Scientist: The site on this bacterial nucleotidyltransferase family protein mixes greasy side chains with charged ones, across helix, strand and loop. How does a nanobody cover the former without stranding the latter away from water?

The target sequence is MVTIREIEEKIKKNLPAIKNQFKVIEMGIFGSVVRNEQTRKSDIDILVVLEDEHNDLFNFIRLKNYLEDLFHKKVDLVMKEGIKPRIKDKILKEVQYV

The starting nanobody, numbered sequentially along its chain, is EVQLVESGGGLVEAGGSLRLSCVASGLTIVIIFMAWFRQVPGQEREFVSHINWNRGTAYYADSVKGRFTISRDNAKNAMYLQMNELKPDDTAVYYCAAFGFPLDPDEPPGLVPFWGQGTQVTVSS

A model of the two together, with the target as the first chain:
Amino acid sequence: MVTIREIEEKIKKNLPAIKNQFKVIEMGIFGSVVRNEQTRKSDIDILVVLEDEHNDLFNFIRLKNYLEDLFHKKVDLVMKEGIKPRIKDKILKEVQYV
Amino acid sequence: EVQLVESGGGLVEAGGSLRLSCVASGLTIVIIFMAWFRQVPGQEREFVSHINWNRGTAYYADSVKGRFTISRDNAKNAMYLQMNELKPDDTAVYYCAAFGFPLDPDEPPGLVPFWGQGTQVTVSS
Repeated sequence: MVTIREIEEKIKKNLPAIKNQFKVIEMGIFGSVVRNEQTRKSDIDILVVLEDEHNDLFNFIRLKNYLEDLFHKKVDLVMKEGIKPRIKDKILKEVQYV
Repeated sequence: EVQLVESGGGLVEAGGSLRLSCVASGLTIVIIFMAWFRQVPGQEREFVSHINWNRGTAYYADSVKGRFTISRDNAKNAMYLQMNELKPDDTAVYYCAAFGFPLDPDEPPGLVPFWGQGTQVTVSS
């Protein structure tokens, strides 16, 4: 079972590469792992903002694949602009930025 | 459920032009990207172009760059592909795709794709 601390440490270690390769402005963790409600089968929920000139489908997919390889778990990668309207405030309050 | 309906395909002579349209309805997602892919029988689908839905930034495959222009009308939930200087090699079934995040808070928040049925483009020499 993956903890929020383990996820943060892996991201922190790789953050220079993540920002440089994928042009990430902002990255945060949210969902069940932040609430300590995750199960062994839980996906990891990651919030991201990409630079405007690299905010394209293929960069998004490549980042998702990179994170899944990093964590050895399925990642639900979400762009900040794609947060569901009805839960936007709740997610933004709980997100832990790295 | 998301439905994507393509139109505008057909038969055209080399050097001619066509304009494809894709209209999205039944939106159960927040659309982030829309795209055009094409497929020749016996081959894998090939990327043609995509557009960031809100920002309007467009990307093109090298093979169509300078000849094709993608655009969108957010108010109509529509995407277009203007295809100029068509070549026989552009002959394919063209598919509209939409990529977005589910609106239903009970669904997983990941990016999900939806595909249209395809429209045939045939370029004769």

Colleague: Every structure here is a prediction, and every verdict on binding is computed from those structures rather than measured. Each round alters the parent sequence, meaning the best design so far.

Scientist: Is any binding penalty predicted from L111Y?

Colleague: Yes, a penalty. The binder's L111, in CDR3, rests against F60 on a target helix. Tyrosine adds a rigid ring and a hydroxyl, which may fit that nonpolar spot poorly, though the variant gives no reliable pose to inspect. Leucine stays.

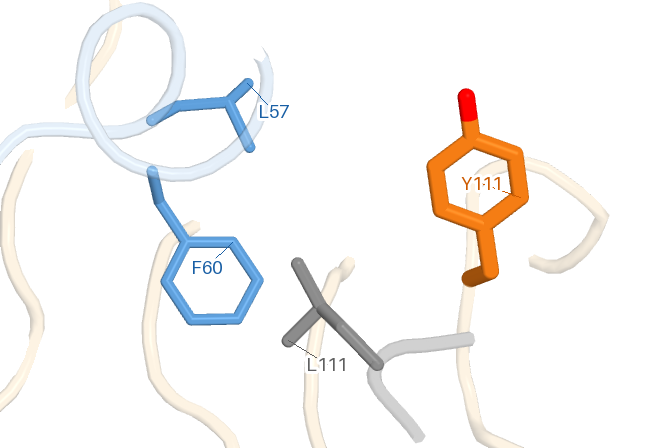
L111Y is overlaid on the earlier pose near target L57 and F60, with the old side chain gray, the new one orange and target residues blue. Here and below, any dashes link polar atoms that lie close in one sampled model; the text counts only contacts that most of the models share.

Scientist: Is the F33K variant expected to bind less or more tightly than the parent sequence?

Colleague: Less tightly. F33, in CDR1, lies against the target's N55, D56, L57, F60 and M79. The lysine variant cannot be placed with confidence, but trading a broad ring for a thin, charged chain plausibly leaves that partly greasy patch poorly covered.

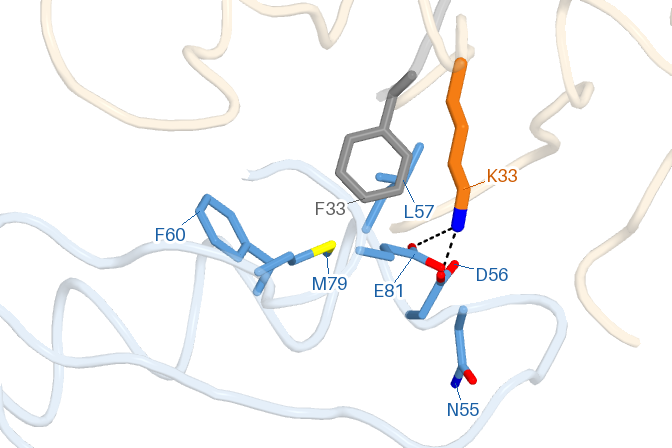
F33K is shown with target N55, D56, L57, F60, M79 and E81.

Scientist: What is the computed verdict on N52E+Y59W: a help, a hindrance or neither?

Colleague: Neither, really. Both lie in CDR2. The binder's N52 hydrogen-bonds to the backbone of target N55, whereas glutamate loses that bond and brings negative charge near target E81. Tryptophan at 59 leans on target D56 as tyrosine does, and binder R55 gains packing against target D52. The pair is not kept.

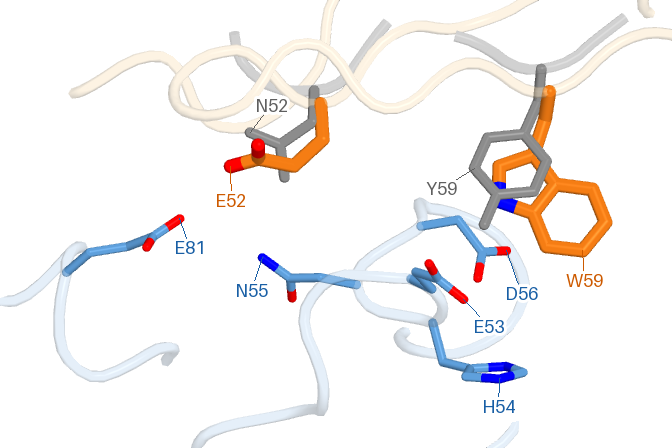
N52E+Y59W is shown with target E53, H54, N55, D56 and E81.

Scientist: Does F101I carry a predicted penalty?

Colleague: It does. The ring of F101, in CDR3, spans the target's F60, V78, M79 and G82. With isoleucine the pose is uncertain. Since it too is hydrophobic, I infer that reach and flatness matter here. Phenylalanine remains.

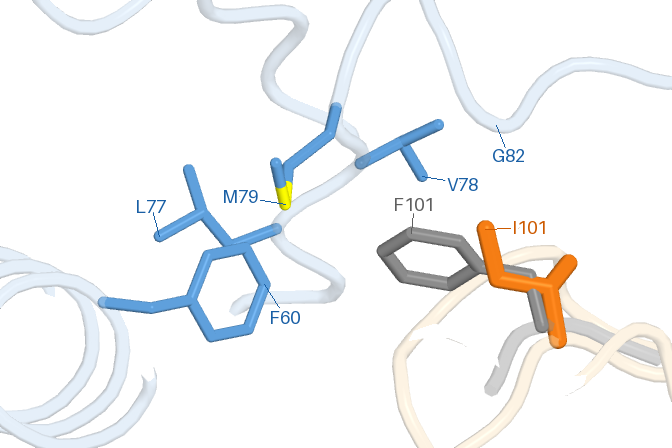
F101I is shown with target F60, L77, V78, M79 and G82.

Scientist: Would F99M+P109H bind more weakly or more strongly in the model?

Colleague: More weakly. In the parent sequence, these CDR3 residues touch the target at L57 for F99, and at D76 and V78 for P109. Methionine gives up a ring and histidine releases proline's backbone restraint, but with no dependable pose and both changing together, neither can be singled out.

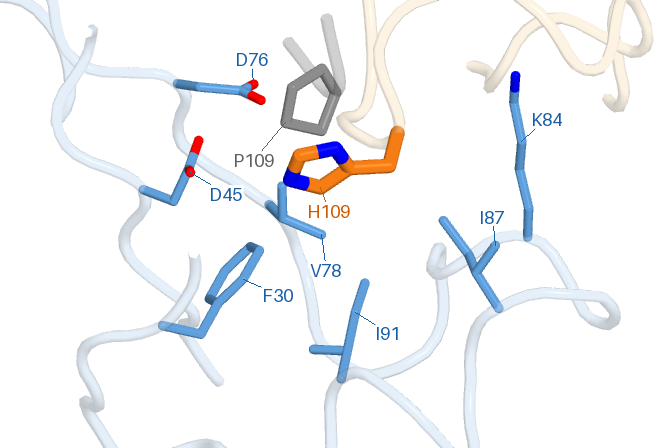
P109H is shown with target F30, D45, D76, V78, K84, I87 and I91.

Scientist: How do the predictions judge F33V?

Colleague: A large hindrance. No convincing complex emerges. Valine is nonpolar but probably too short to stretch from target N55 to M79 as phenylalanine does. Taken with lysine, it suggests that binder position 33 needs a broad surface.

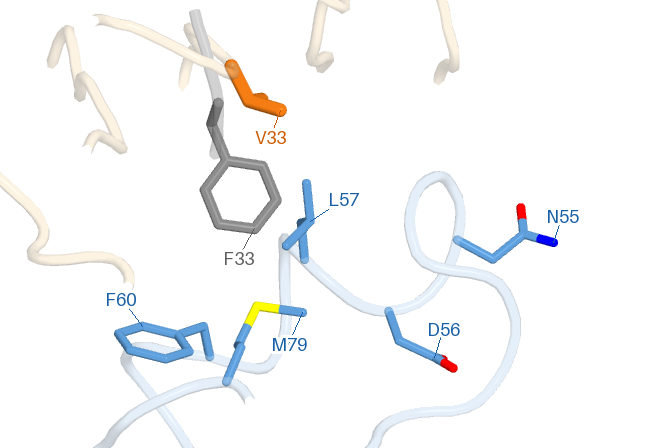
F33V is shown with target N55, D56, L57, F60 and M79.

Scientist: Any expected cost to V30R+I32P?

Colleague: Yes, a cost. In CDR1, V30 only grazes the target's E81 and G82, while I32 sits against target M79. Arginine adds bulk and charge, and proline could bend the loop. The variant's placement is unresolved, so either might be responsible, and both are dropped.

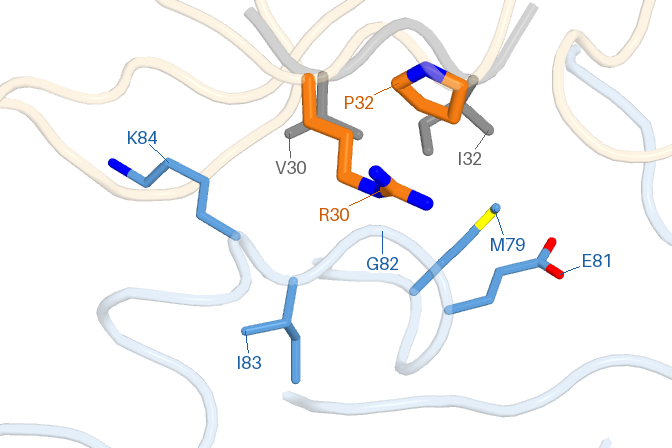
V30R+I32P is shown with target M79, E81, G82, I83 and K84.

Scientist: Does Y59W alone have lower or higher predicted affinity than the parent sequence?

Colleague: Higher, and it joins the parent sequence. This CDR2 position meets target D56 before and after, so the contacts don't explain the gain, though the larger ring may offer more surface. The comparison also suggests that N52E cancels this benefit in the earlier pair, perhaps through its lost hydrogen bond or repulsion from target E81.

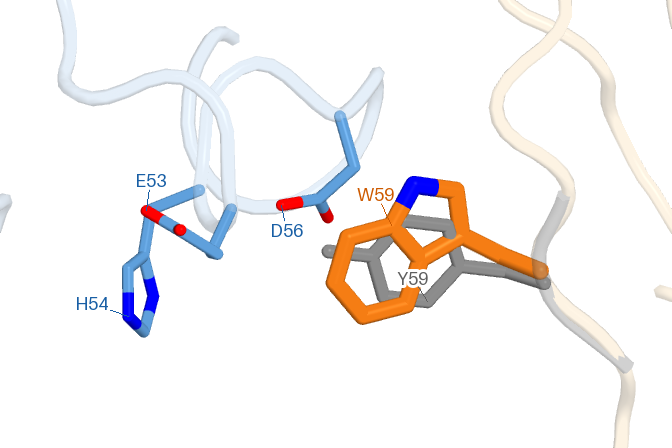
Y59W is shown with target E53, H54 and D56.

Scientist: Help, hindrance or neither for F99R+P105Y, as modelled?

Colleague: A severe hindrance. Within CDR3, F99 covers target L57, and P105 now lies against target K84. Arginine would put charge beside a leucine, while tyrosine could crowd or reshape the loop. Lacking a trustworthy pose, I can't divide the blame.

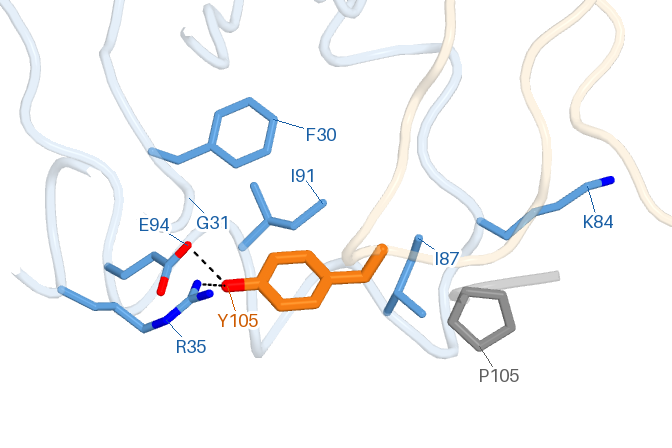
P105Y is shown with target F30, G31, R35, K84, I87, I91 and E94.

Scientist: Is a penalty computed for I32F+F33L?

Colleague: Yes, so the parent sequence stands. In CDR1, phenylalanine at 32 keeps target M79 and adds N55 and F60. Leucine at 33, however, holds only target L57, giving up N55, D56 and M79. Binder V30 and R55 gain packing on target G82 and D52, respectively. It appears that a ring next door cannot replace the one at 33, although the substitutions aren't separated.

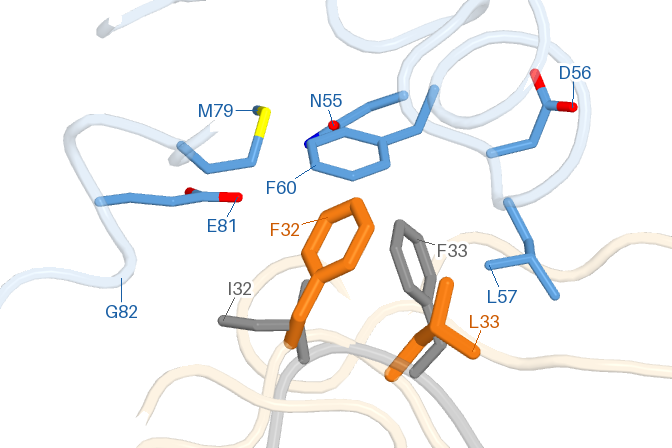
I32F+F33L is shown with target N55, D56, L57, F60, M79, E81 and G82.

Scientist: Should H50S+R55G loosen or tighten the modelled binding?

Colleague: It leaves it about equal. In CDR2, H50 touches the target's D56, L57 and F58 and hydrogen-bonds to the L57 backbone, while R55 forms salt bridges with target D52 and E81. Neither replacement keeps a stable contact. Binder V30 picks up target G82 and binder F33 picks up target F60, which may compensate, but the tie is not fully explained. The pair is set aside.

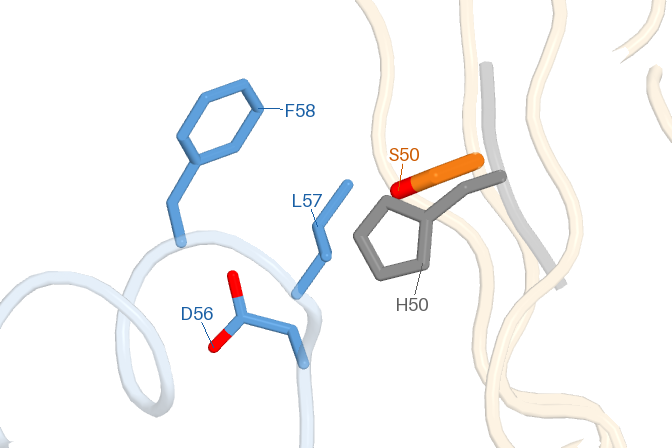
H50S is shown with target D56, L57 and F58.

Scientist: What is the predicted verdict on L103Y?

Colleague: Neither help nor hindrance, so leucine stays. L103, in CDR3, has a backbone hydrogen bond to target K84; tyrosine instead lies against target I87 and I91. Binder T28 gains a backbone bond to K84, and binder V30 and I32 settle against target G82. It looks like an even exchange of contacts.

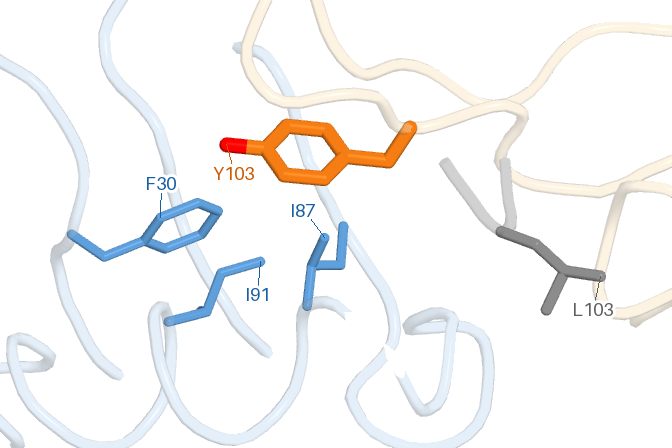
L103Y is shown with target F30, I87 and I91, with the old binder overlaid on the new pose.

Scientist: Any predicted penalty from H50I?

Colleague: Yes, a heavy one, with no credible pose. Isoleucine cannot reproduce this CDR2 histidine's hydrogen bond to the target's L57 backbone. Yet the serine variant also loses that bond and holds level, albeit alongside R55G. Perhaps a branched, nonpolar side chain fits badly beside target D56 and L57, where a small polar one is tolerated.

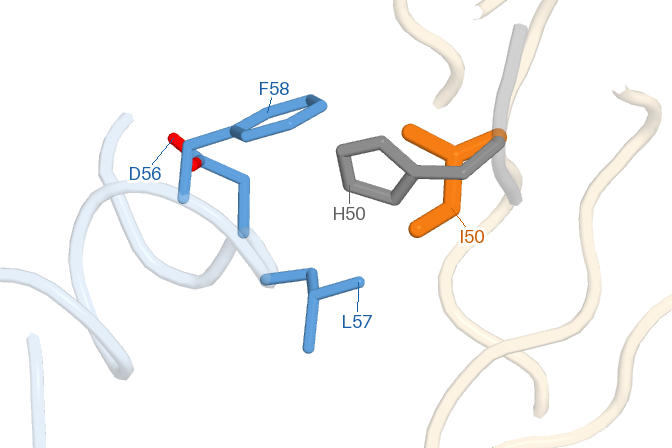
H50I is shown with target D56, L57 and F58.

Scientist: Is F33W expected to bind less or more tightly than the parent sequence?

Colleague: Far more tightly, and it is carried forward. Tryptophan retains this CDR1 position's contacts with target N55, D56, L57 and M79, reaches F60, and hydrogen-bonds to the N55 backbone. Its broad ring and NH group seem to serve both the greasy and polar parts of the patch, consistent with the poorer showing of lysine, valine and leucine.

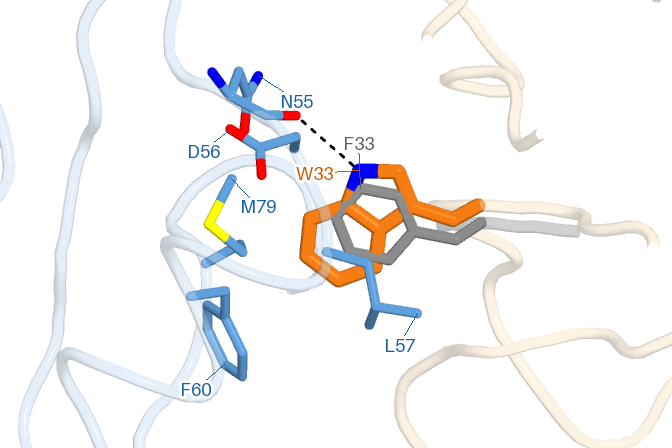
F33W is shown with target N55, D56, L57, F60 and M79.

Scientist: And the computed verdict on V30I+P109N?

Colleague: A help, and both enter the parent sequence. In CDR1, isoleucine rests on target G82 and P85, where valine only skims E81 and G82. In CDR3, asparagine exchanges proline's contacts with target D76 and V78 for packing on target F30 and hydrogen bonds to D45 and K84. An amide can both donate and accept, which suits that acid and base. Binder L103 and P105 also gain target P85 and R86, respectively, and the backbone of binder E107 bonds to K84. The credit belongs to the pair.

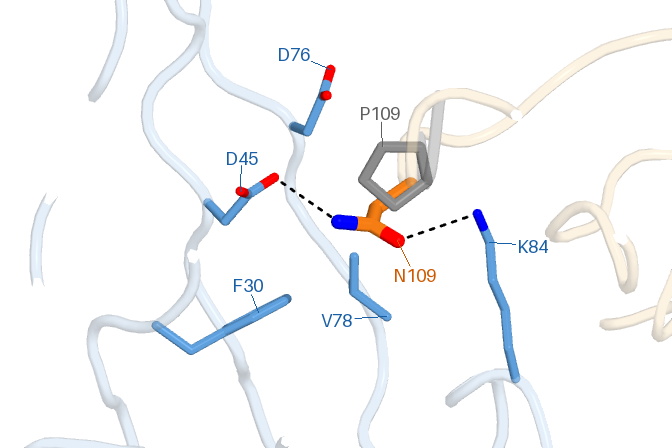
P109N is shown with target F30, D45, D76, V78 and K84.

Scientist: Does the model attach a penalty to F99W+N109Y?

Colleague: It does, and neither CDR3 substitution is kept. Tryptophan at 99 meets target L57 just as phenylalanine does. Tyrosine at 109 spreads over the target's F30, D45, V78, K84, I87 and I91 but loses the hydrogen bonds to D45 and K84. Wider contact may not repay those bonds, or the tryptophan may be too bulky.

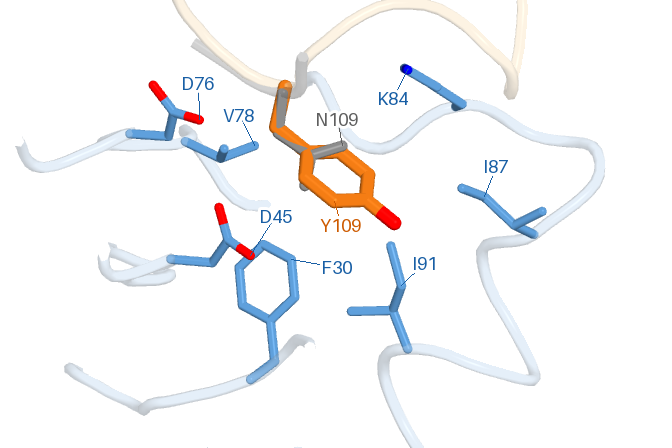
N109Y is shown with target F30, D45, D76, V78, K84, I87 and I91.

Scientist: Which design comes out best overall?

Colleague: The one carrying V30I+F33W+Y59W+P109N, which has a confidently modelled interface and is predicted to bind far better than the start.

Its sequence is EVQLVESGGGLVEAGGSLRLSCVASGLTIIIIWMAWFRQVPGQEREFVSHINWNRGTAWYADSVKGRFTISRDNAKNAMYLQMNELKPDDTAVYYCAAFGFPLDPDEPNGLVPFWGQGTQVTVSS

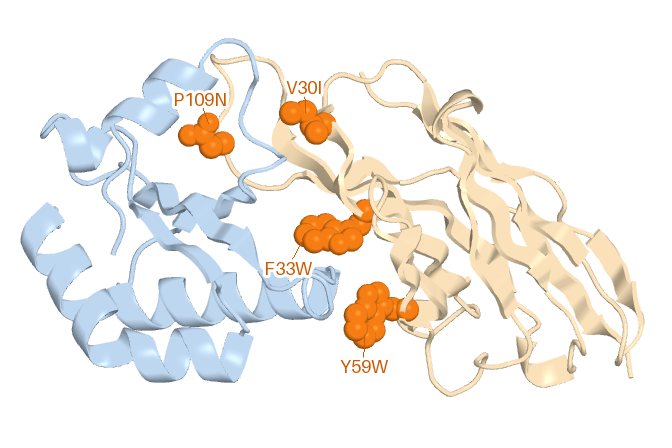
The whole final complex is shown with the target pale blue, the binder pale orange and the side chains that differ from the start as orange spheres.

Scientist: So what does this target want from a binder?

Colleague: The predictions favor broad aromatic cover for the target's L57, F60, V78 and M79, above all from binder W33, which also bonds to the target backbone, and F101. Binder L111 and F99 add nonpolar contact, and framework F47 covers target F58. Tryptophan is preferred at binder position 59, beside target D56. As a pair, binder I30 and N109 are favored, supplying a greasy side chain for target G82 and P85 and an amide for D45 and K84. Binder H50 and R55 make polar contacts, though they can be replaced together at little predicted cost.

The predictions disfavor small or charged residues at binder position 33, isoleucine at 50 or 101, tyrosine at 111 and probably an acid at 52. Every replacement of F99 also fares worse, but always alongside another substitution, so that warning is less certain.